# Substitutions in a minibinder against a Flavobacterium SCP2 domain-containing protein

The starting design is a helical, 75-residue minibinder that lies against the N-terminal helix of an SCP2 domain-containing protein from Flavobacterium. Nothing here is measured: structures and outcomes alike are computed predictions.

Starting design: SDSEEDLERAFEAFARLSERTRNNIMLLMAELDKEFAEAKHKGKLKTPRVAFEAIMKVLRKYGITAKEFYDAISN

Target: MSKASEIKAAIKAIVDADPNYPMNVVVQSIEGETCTVKFASGFITSDVRLNATVTDGEDYLLLTPLEGSDVTILSIDGTLSNLVVIKIDQLKKFEFFQSGLKVAFDSEDKKVQIKNEAVNLKDLFSGFADIIKILKVGVLAPNAPSSTVTPDVLTAVEQLEAKINQLLK

The predicted pose of the binder on its target:
């Protein structure tokens, strides 16, 4: 075997012995369900898949990393054309939607969304606050009965309980 | 001789390799070439681009083209 052939074989053996290790890369930009990353080598590649499960916006889990942060990626088949994110160091957004249940966390607006087809958790708290704003108490007088919850407050409380039961179990 | 296209394809493939694999290739080059070994020891091969150019300089001494290097490191 020529010296050149020996060297090429040694290079190939080094590459073939490299298991498909996870790689730590820096997020350059986010393109919906994919991202562009920069390797430690300075190489930049796009179409690195985020954790997404559906193409038409039905049921999904999507974890969006913070731009400029580190992620760990893995090649599914040992090529750079089939890269997925397997670990996110800093999470910008969490989005879960399954069978009508939505849970989302967003670090940019610092808000949380929890809802189903019937109710949104923010609306439940707003409803509770609205009940408090209209709360009334009866005035005791010498020949009046004891104070009780008024019918309109009782109805609002029952409606709020019904909404709570549609979301929480 | 190496075309610019072949060099860039080979660099892109080299840069995609894991840091461990790139370092093992550089250790092989250091076994083959004293000037490479000295440059690596002195910390002169810090970026993948600089390491790649030094690797190609060694490989050319043995008549190995950028295309052949690309073929060896690509699956």
């Amino acid at each position: 075997m020529s010296k050149a052939s020996e060297i090429k074989a040694a290079i190939k053996a080094i590459v073939d012995a490299d298991p498909n290790y996870p790689m730590n890369v820096v997020v350059q930009s986010i393109e919906g369900e994919t991202c562009t990353v920069k390797f430690a080598s300075g190489f930049i590649t796009s179409d690195v898949r985020l954790n997404a499960t559906v193409t038409d916006g039905e049921d999904y889990l999507l974890l969006t990393p913070l731009e400029g942060s580190d992620v760990t990626i893995l090649s599914i088949d040992g090529t750079l054309s089939n890269l997925v994110v397997i670990k996110i160091d800093q999470l910008k957004k969490f989005e879960f939607f399954q069978s009508g249940l939505k849970v989302a966390f967003d670090s940019e607006d610092k808000k949380v969304q929890i809802k189903n087809e019937a109710v949104n958790l923010k609306d439940l708290f707003s409803g509770f606050a609205d009940i408090i704003k209209i709360l009334k108490v009866g005035v005791l007088a010498p020949n009046a009965p004891s104070s009780t919850v008024t019918p309109d407050v009782l109805t609002a409380v029952e409606q709020l309980e019904a909404k709570i039961n549609q979301l929480l179990k | 001789s190496d075309s610019e296209e072949d060099l860039e394809r080979a660099f892109e493939a080299f840069a995609r390799l894991s840091e461990r694999t790139r370092n093992n290739i550089m250790l092989l080059m250091a076994e083959l070439d004293k000037e490479f070994a000295e440059a690596k020891h002195k910390g002169k091969l810090k970026t993948p681009r600089v390491a790649f150019e030094a690797i190609m300089k060694v490989l050319r001494k043995y008549g190995i083209t950028a295309k052949e290097f690309y073929d060896a490191i690509s699956n």

Binder residues Leu28, Leu32, Leu59, Tyr62, Ile64, Phe69, Ala72 and Ile73 cover a hydrophobic stripe that includes target Ile7, Ala10, Ile11, Ile14 and Val15. At its edges, binder Ser18 and Thr21 hydrogen-bond to target Asp18, and binder Glu68 forms a salt bridge with target Lys8. Below, residues belong to the binder unless marked as the target's.

## Mutant 1

Q: What follows from Ala15 to Gly, Ile25 to Met, Leu28 to Phe and Leu59 to Met? Ala15 has no steady contact, Ile25 grazes the stripe, Leu28 rests on target Ala10 and Ile14, and Leu59 on target Ile11.

A: Predicted binding is far weaker than for the start, and the binder cannot be placed reliably. Glycine may loosen helix 1 while phenylalanine crowds the stripe.

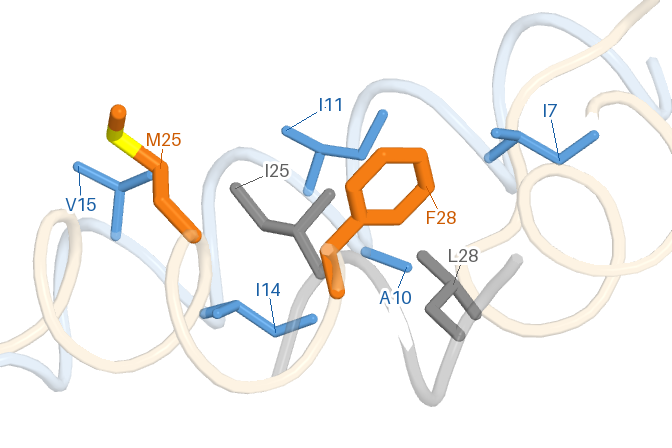
Leu28 to Phe and Ile25 to Met on the earlier pose (old side chains gray, new orange), with target Ile7, Ala10, Ile11, Ile14 and Val15 in blue. In every panel, a dashed line is a polar contact in that particular model; some don't hold up in repeat predictions, and the text doesn't count them.

## Mutant 2

Q: What about Arg16 to Asn, Arg22 to Lys, Leu32 to Asp and Leu59 to Met? Neither arginine has a steady contact; Leu32 touches target Ile7, and Leu59 target Ile11.

A: This is a much poorer predicted binder. Met59 keeps its contact, but Asp32 trades target Ile7 for a salt bridge with target Lys3, probably a poor exchange for hydrophobic packing.

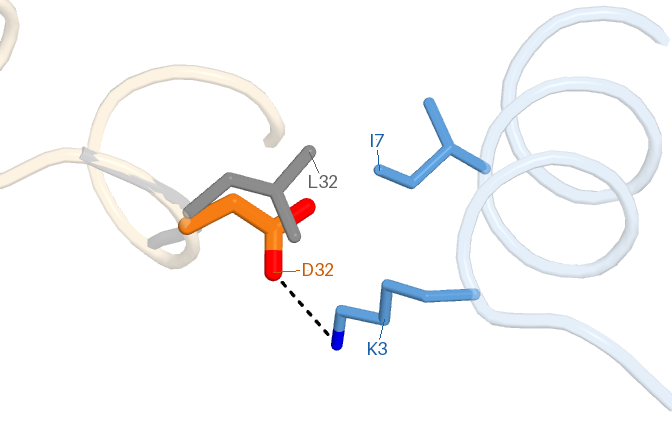
Leu32 to Asp on the new pose, with target Lys3 and Ile7.

## Mutant 3

Q: How do Ala15 to Gly and Leu28 to Phe fare as a pair? Only Leu28 has steady contacts, with target Ala10 and Ile14.

A: The pair is predicted to be strongly deleterious, leaving the binder's position uncertain. The methionines of mutant 1 are therefore not needed for a large loss.

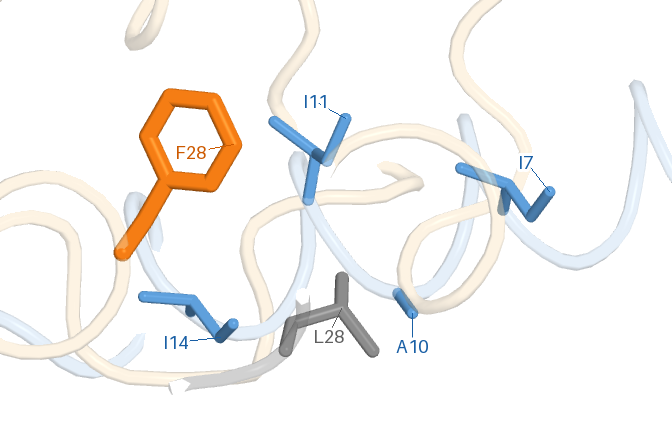
Leu28 to Phe on the earlier pose, with target Ile7, Ala10, Ile11 and Ile14.

## Mutant 4

Q: What if Leu28 to Phe, over target Ala10 and Ile14, comes with Phe69 to Trp, over target Ile11?

A: The mutant underperforms the start in silico. Phe28 additionally reaches target Ile7 and Ile11, and Trp69 keeps its partner. Leu17 and Met29 gain packing while Glu68 and Ala72 lose some, suggesting that the added bulk shifts the binder.

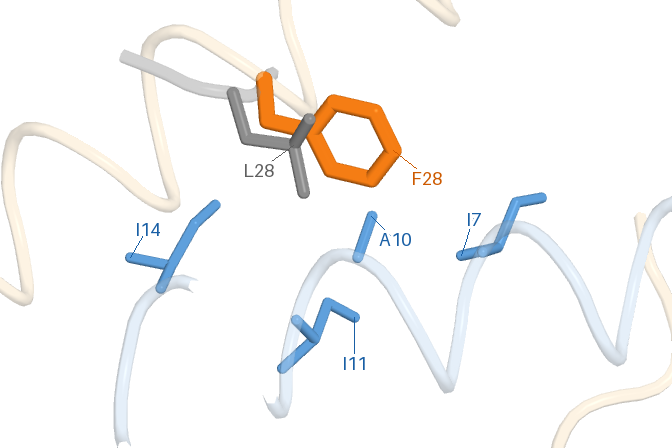
Leu28 to Phe, with target Ile7, Ala10, Ile11 and Ile14.

## Mutant 5

Q: What do Lys34 to Leu and Lys40 to Leu do? Both lysines sit in helix 3 without steady target contacts.

A: Predicted binding is stronger, and this becomes the running best. Leu34 meets target Phe43 and Leu40 meets target Leu80, apparently engaging a second hydrophobic patch that suits lysine poorly. Elsewhere, Arg20 hydrogen-bonds to target Asn20, Ile25 settles on target Ile14, and Leu28 reaches target Tyr21.

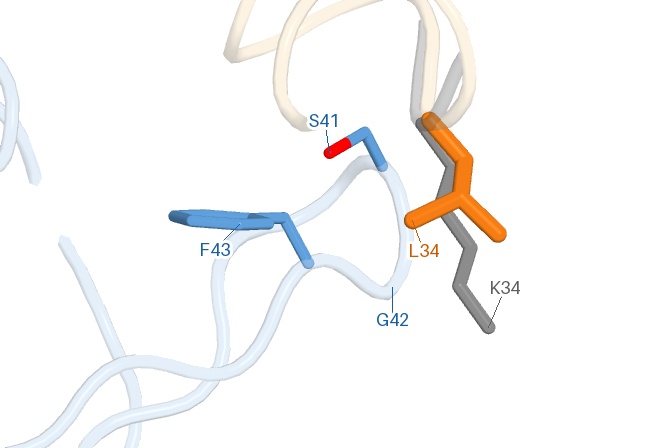
Lys34 to Leu on the new pose, with target Ser41, Gly42 and Phe43.

## Mutant 6

Q: Leu34 now touches target Phe43, and Leu40 target Leu80. What happens with Leu34 to Ala and Leu40 to Tyr?

A: Predicted binding is far weaker than for the running best, with no dependable placement. Alanine may be too short and tyrosine too bulky, though either could dominate.

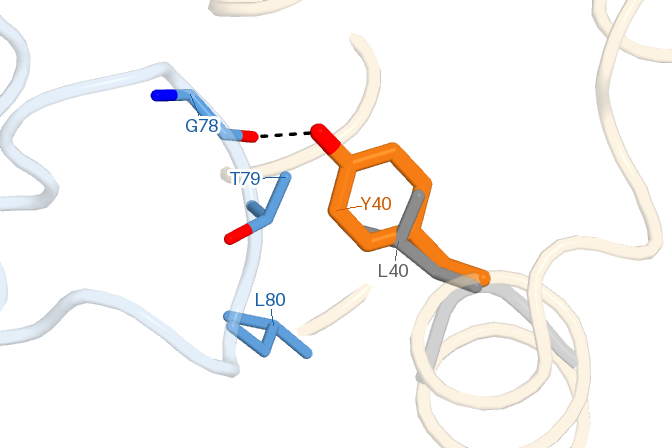
Leu40 to Tyr, with target Gly78, Thr79 and Leu80.

## Mutant 7

Q: Asn24 in helix 2 lies against target Tyr21, while loop residue Lys44 has no steady contact. What comes of Asn24 to Ser and Lys44 to Gly?

A: The mutant is a better predicted binder, and both substitutions carry forward. Ser24 keeps target Tyr21, adds target Ile14 and hydrogen-bonds to the backbone of target Pro19. Ser18 bonds to target Asp18, while Arg20 releases target Asn20. Serine may fit more closely, or Gly44, still without a contact, may ease the loop.

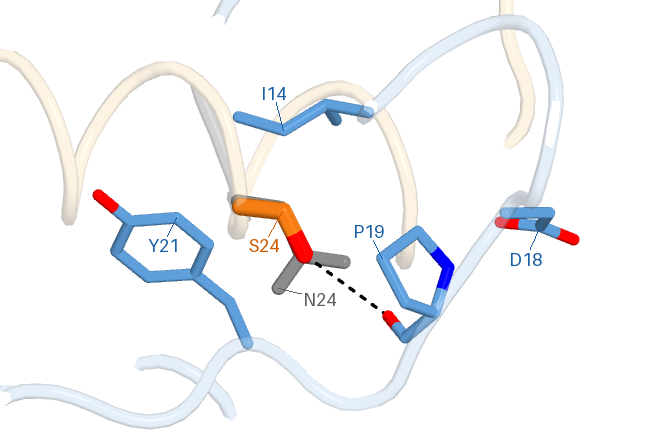
Asn24 to Ser, with target Ile14, Asp18, Pro19 and Tyr21.

## Mutant 8

Q: How do Ala30 to Glu and Glu38 to Gln perform? The backbone of Ala30 hydrogen-bonds to target Ser41, and Glu38 leans on target Phe43.

A: They are predicted to be strongly deleterious, and no reliable complex emerges. Perhaps the close backbone approach leaves little room for glutamate at position 30.

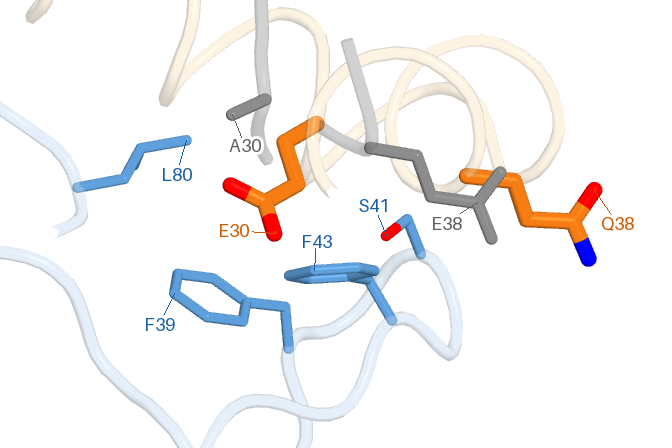
Ala30 to Glu and Glu38 to Gln, with target Phe39, Ser41, Phe43 and Leu80.

## Mutant 9

Q: What results from His41 to Tyr, Pro48 to Asp, Glu53 to Asn and Glu68 to Lys? His41 touches target Phe43 and Leu80, Glu68 pairs with target Lys8, and the others lack steady contacts.

A: This mutant outperforms the running best in silico and replaces it. Tyr41 keeps both partners, perhaps covering them better with its larger ring. Lys68 only brushes target Lys8, so that salt bridge seems dispensable. Leu27 gains target Ser75, and Ile25 loses target Ile14. Asp48 and Asn53 stay off the interface but could contribute through helix 4.

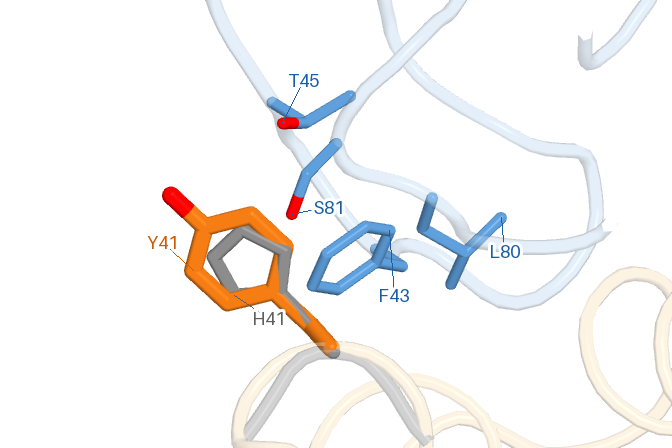
His41 to Tyr, with target Phe43, Thr45, Leu80 and Ser81.

## Mutant 10

Q: What about Glu31 to Ile, Leu34 to Met, Leu40 to Arg and Tyr41 to Gly? Glu31 hydrogen-bonds to target Tyr21 and Ser41 and touches target Met23; the others cover target Phe43 and Leu80.

A: Predicted binding is much weaker. Ile31 keeps the backbone bond to target Ser41 but loses target Tyr21. Met34 slips to target Gly42, and although Arg40 still touches target Leu80, Gly41 scarcely does. Uncovering this patch probably hurts, as may the lost hydrogen bonds from Ser18 and Thr21 to target Asp18.

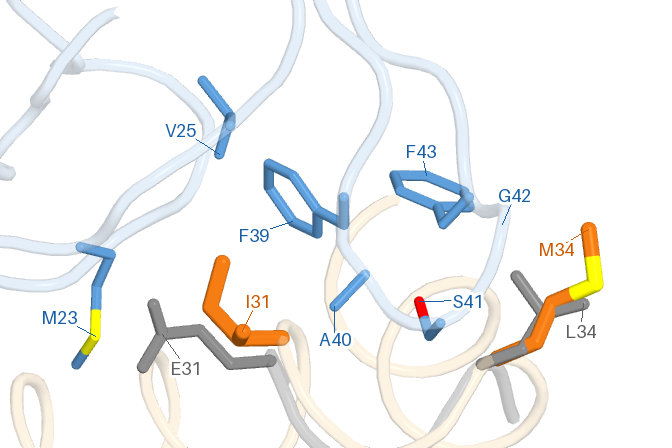
Glu31 to Ile and Leu34 to Met, with target Met23, Phe39, Ser41, Gly42 and Phe43.

## Mutant 11

Q: What do Ser24 to Asn, Gly44 to Glu, Val50 to Ile and Lys68 to Glu bring? Ser24 contacts target Ile14, Pro19 and Tyr21, Lys68 grazes target Lys8, and the others have no steady partner.

A: The mutant underperforms badly in silico. Asn24 keeps serine's contacts and Glu68 restores the salt bridge, but Ser18 loses target Asp18 and Leu27 loses target Ser75. Replacing both residues introduced in mutant 7 may subtly alter the fit.

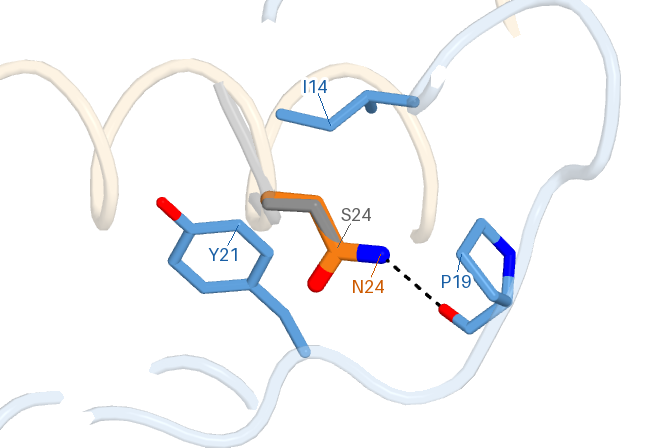
Ser24 to Asn, with target Ile14, Pro19 and Tyr21.

## Mutant 12

Q: In helix 5, Ala72 touches target Ile11 and Lys12, while Ser74 has no steady contact. What follows from Ala72 to Gly and Ser74 to Thr?

A: The pair is predicted to be roughly neutral and is not kept. Gly72 only skims target Lys12, suggesting that alanine's methyl contributes little. Thr21 gains a backbone hydrogen bond to target Asp18, while Lys68 nears the like-charged target Lys8.

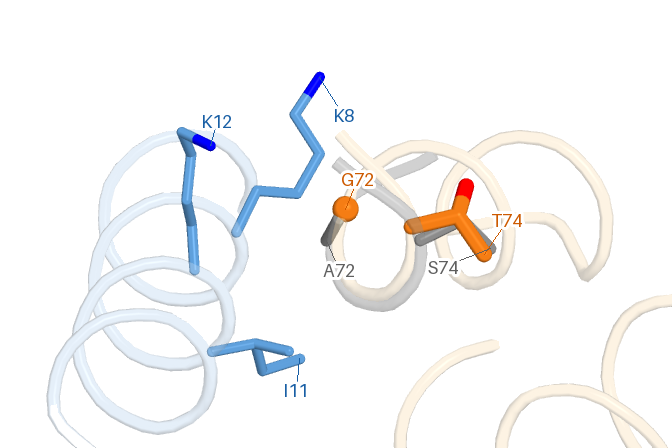
Ala72 to Gly and Ser74 to Thr, with target Lys8, Ile11 and Lys12.

## Mutant 13

Q: What if Ala72 to Gly, beside target Ile11 and Lys12, accompanies Val50 to Glu, off the interface?

A: Predicted binding is about unchanged, and the running best stands. Gly72 grazes target Lys12 and Val15, and Leu27 loses target Leu80. The extra Thr21 bond reappears and may offset the lost packing.

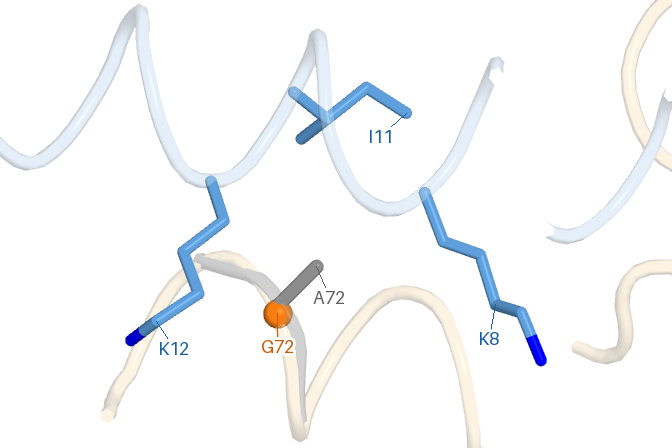
Ala72 to Gly, with target Lys8, Ile11 and Lys12.

## Mutant 14

Q: How does Arg9 to Lys, at a helix 1 site without steady contacts, combine with Ala72 to Gly, beside target Ile11 and Lys12?

A: The mutant roughly ties the running best in silico and is set aside. Gly72 again makes only glancing contact, Thr21 gains its backbone bond, and Lys68 approaches target Lys8. Similar results with different companions suggest that position 72 tolerates glycine.

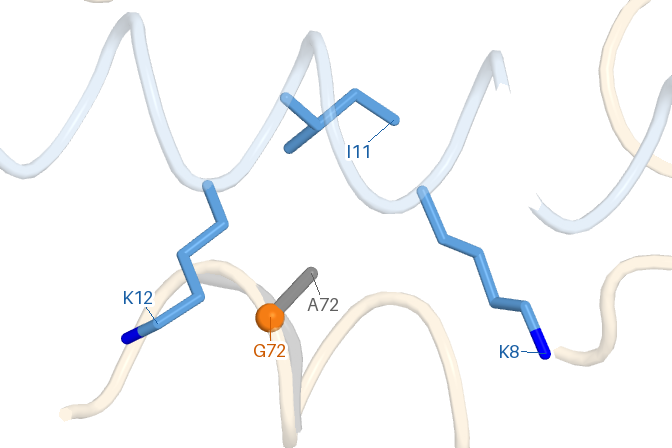
Ala72 to Gly, beside target Lys8, Ile11 and Lys12.

## Mutant 15

Q: What comes of Leu27 to Arg, Leu28 to Val, Leu40 to Val and Ala72 to Glu? Leu27 nestles among target Tyr21, Met23, Ser75 and Leu80; Leu28 and Ala72 line the stripe; Leu40 touches target Leu80.

A: This is a far poorer predicted binder, with no trustworthy docking arrangement. Arginine plausibly puts charge into a largely nonpolar site, and the valines may reach less far and weaken their helices.

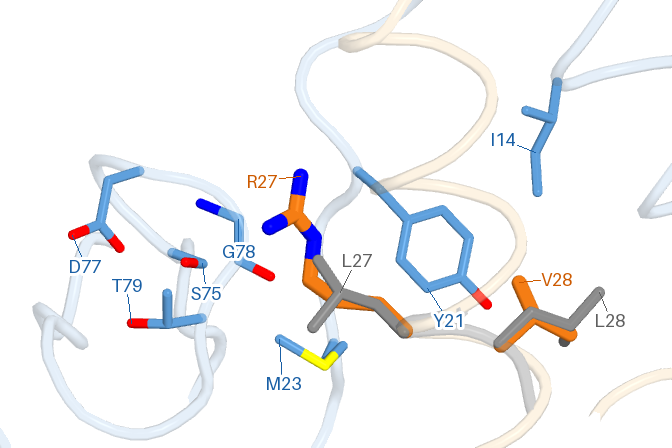
Leu27 to Arg and Leu28 to Val on the earlier pose, with target Ile14, Tyr21, Met23 and Ser75.

## Mutant 16

Q: How do Ser24 to Asn, Glu31 to Gln, Asn53 to Arg and Ala72 to Leu fare? Ser24 bonds to target Pro19 and Glu31 to target Tyr21 and Ser41; Ala72 touches target Ile11 and Lys12, and Asn53 has no steady partner.

A: Predicted binding is weaker. Asn24 preserves serine's contacts, but Gln31 exchanges target Tyr21 for target Phe39. Leu72 rests on target Lys8 and Ile11, and Leu17 loses target Val15. Losing the hydrogen bond to target Tyr21, as in mutant 10, may contribute.

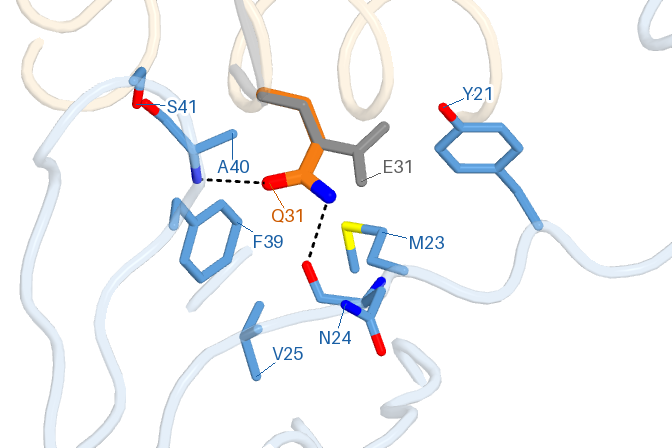
Glu31 to Gln, with target Tyr21, Met23, Phe39 and Ser41.

## Mutant 17

Q: What happens with Leu27 to Trp and Leu28 to Tyr? Leu27 contacts target Tyr21, Met23, Ser75 and Leu80, and Leu28 contacts target Ala10, Ile14 and Tyr21.

A: The pair is predicted to be strongly deleterious, and the binder's placement becomes uncertain. The rings probably overfill space that suits leucine.

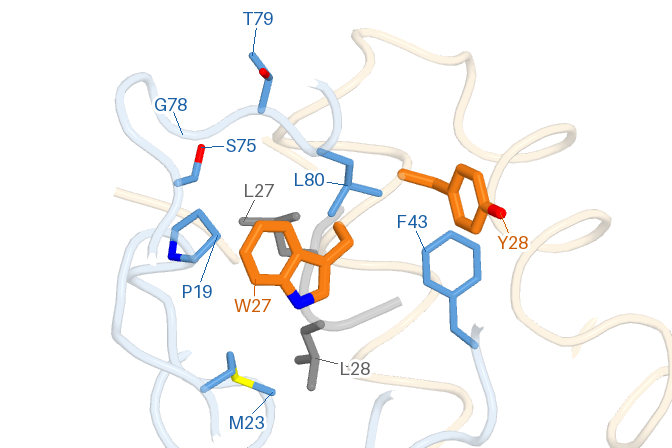
Leu27 to Trp and Leu28 to Tyr, with target Pro19, Met23, Phe43, Ser75 and Leu80.

## What the predictions favor

Mutant 9 is the best overall, a far better predicted binder than the start. It carries Asn24 to Ser, Lys34 to Leu, Lys40 to Leu, His41 to Tyr, Lys44 to Gly, Pro48 to Asp, Glu53 to Asn and Glu68 to Lys.

Final design: SDSEEDLERAFEAFARLSERTRNSIMLLMAELDLEFAEALYKGGLKTDRVAFNAIMKVLRKYGITAKKFYDAISN

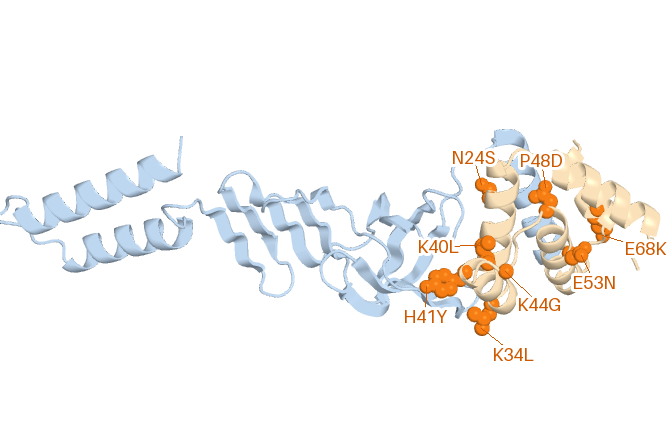
The final complex, with the target pale blue, the binder pale orange and side chains that differ from the start as orange spheres.

The predictions favor covering two hydrophobic surfaces. Leu28, Leu32, Leu59 and Phe69 supply nonpolar side chains for the target's helical stripe, while Leu34, Leu40 and aromatic Tyr41 cover target Phe43 and Leu80. Between them, the favored residues are leucine at 27, small side chains at 24 and 30, and glutamate at 31 to bond with target Tyr21. The hydroxyls of Ser18 and Thr21 suit target Asp18. The salt bridge to target Lys8 and the methyl of Ala72 appear optional.

Because substitutions always come in groups here, individual preferences remain inferences. The predictions argue against aromatic bulk at 27 and 28, charge at 27, 30 or 32, and trimming the helix 3 side chains that cover the second patch.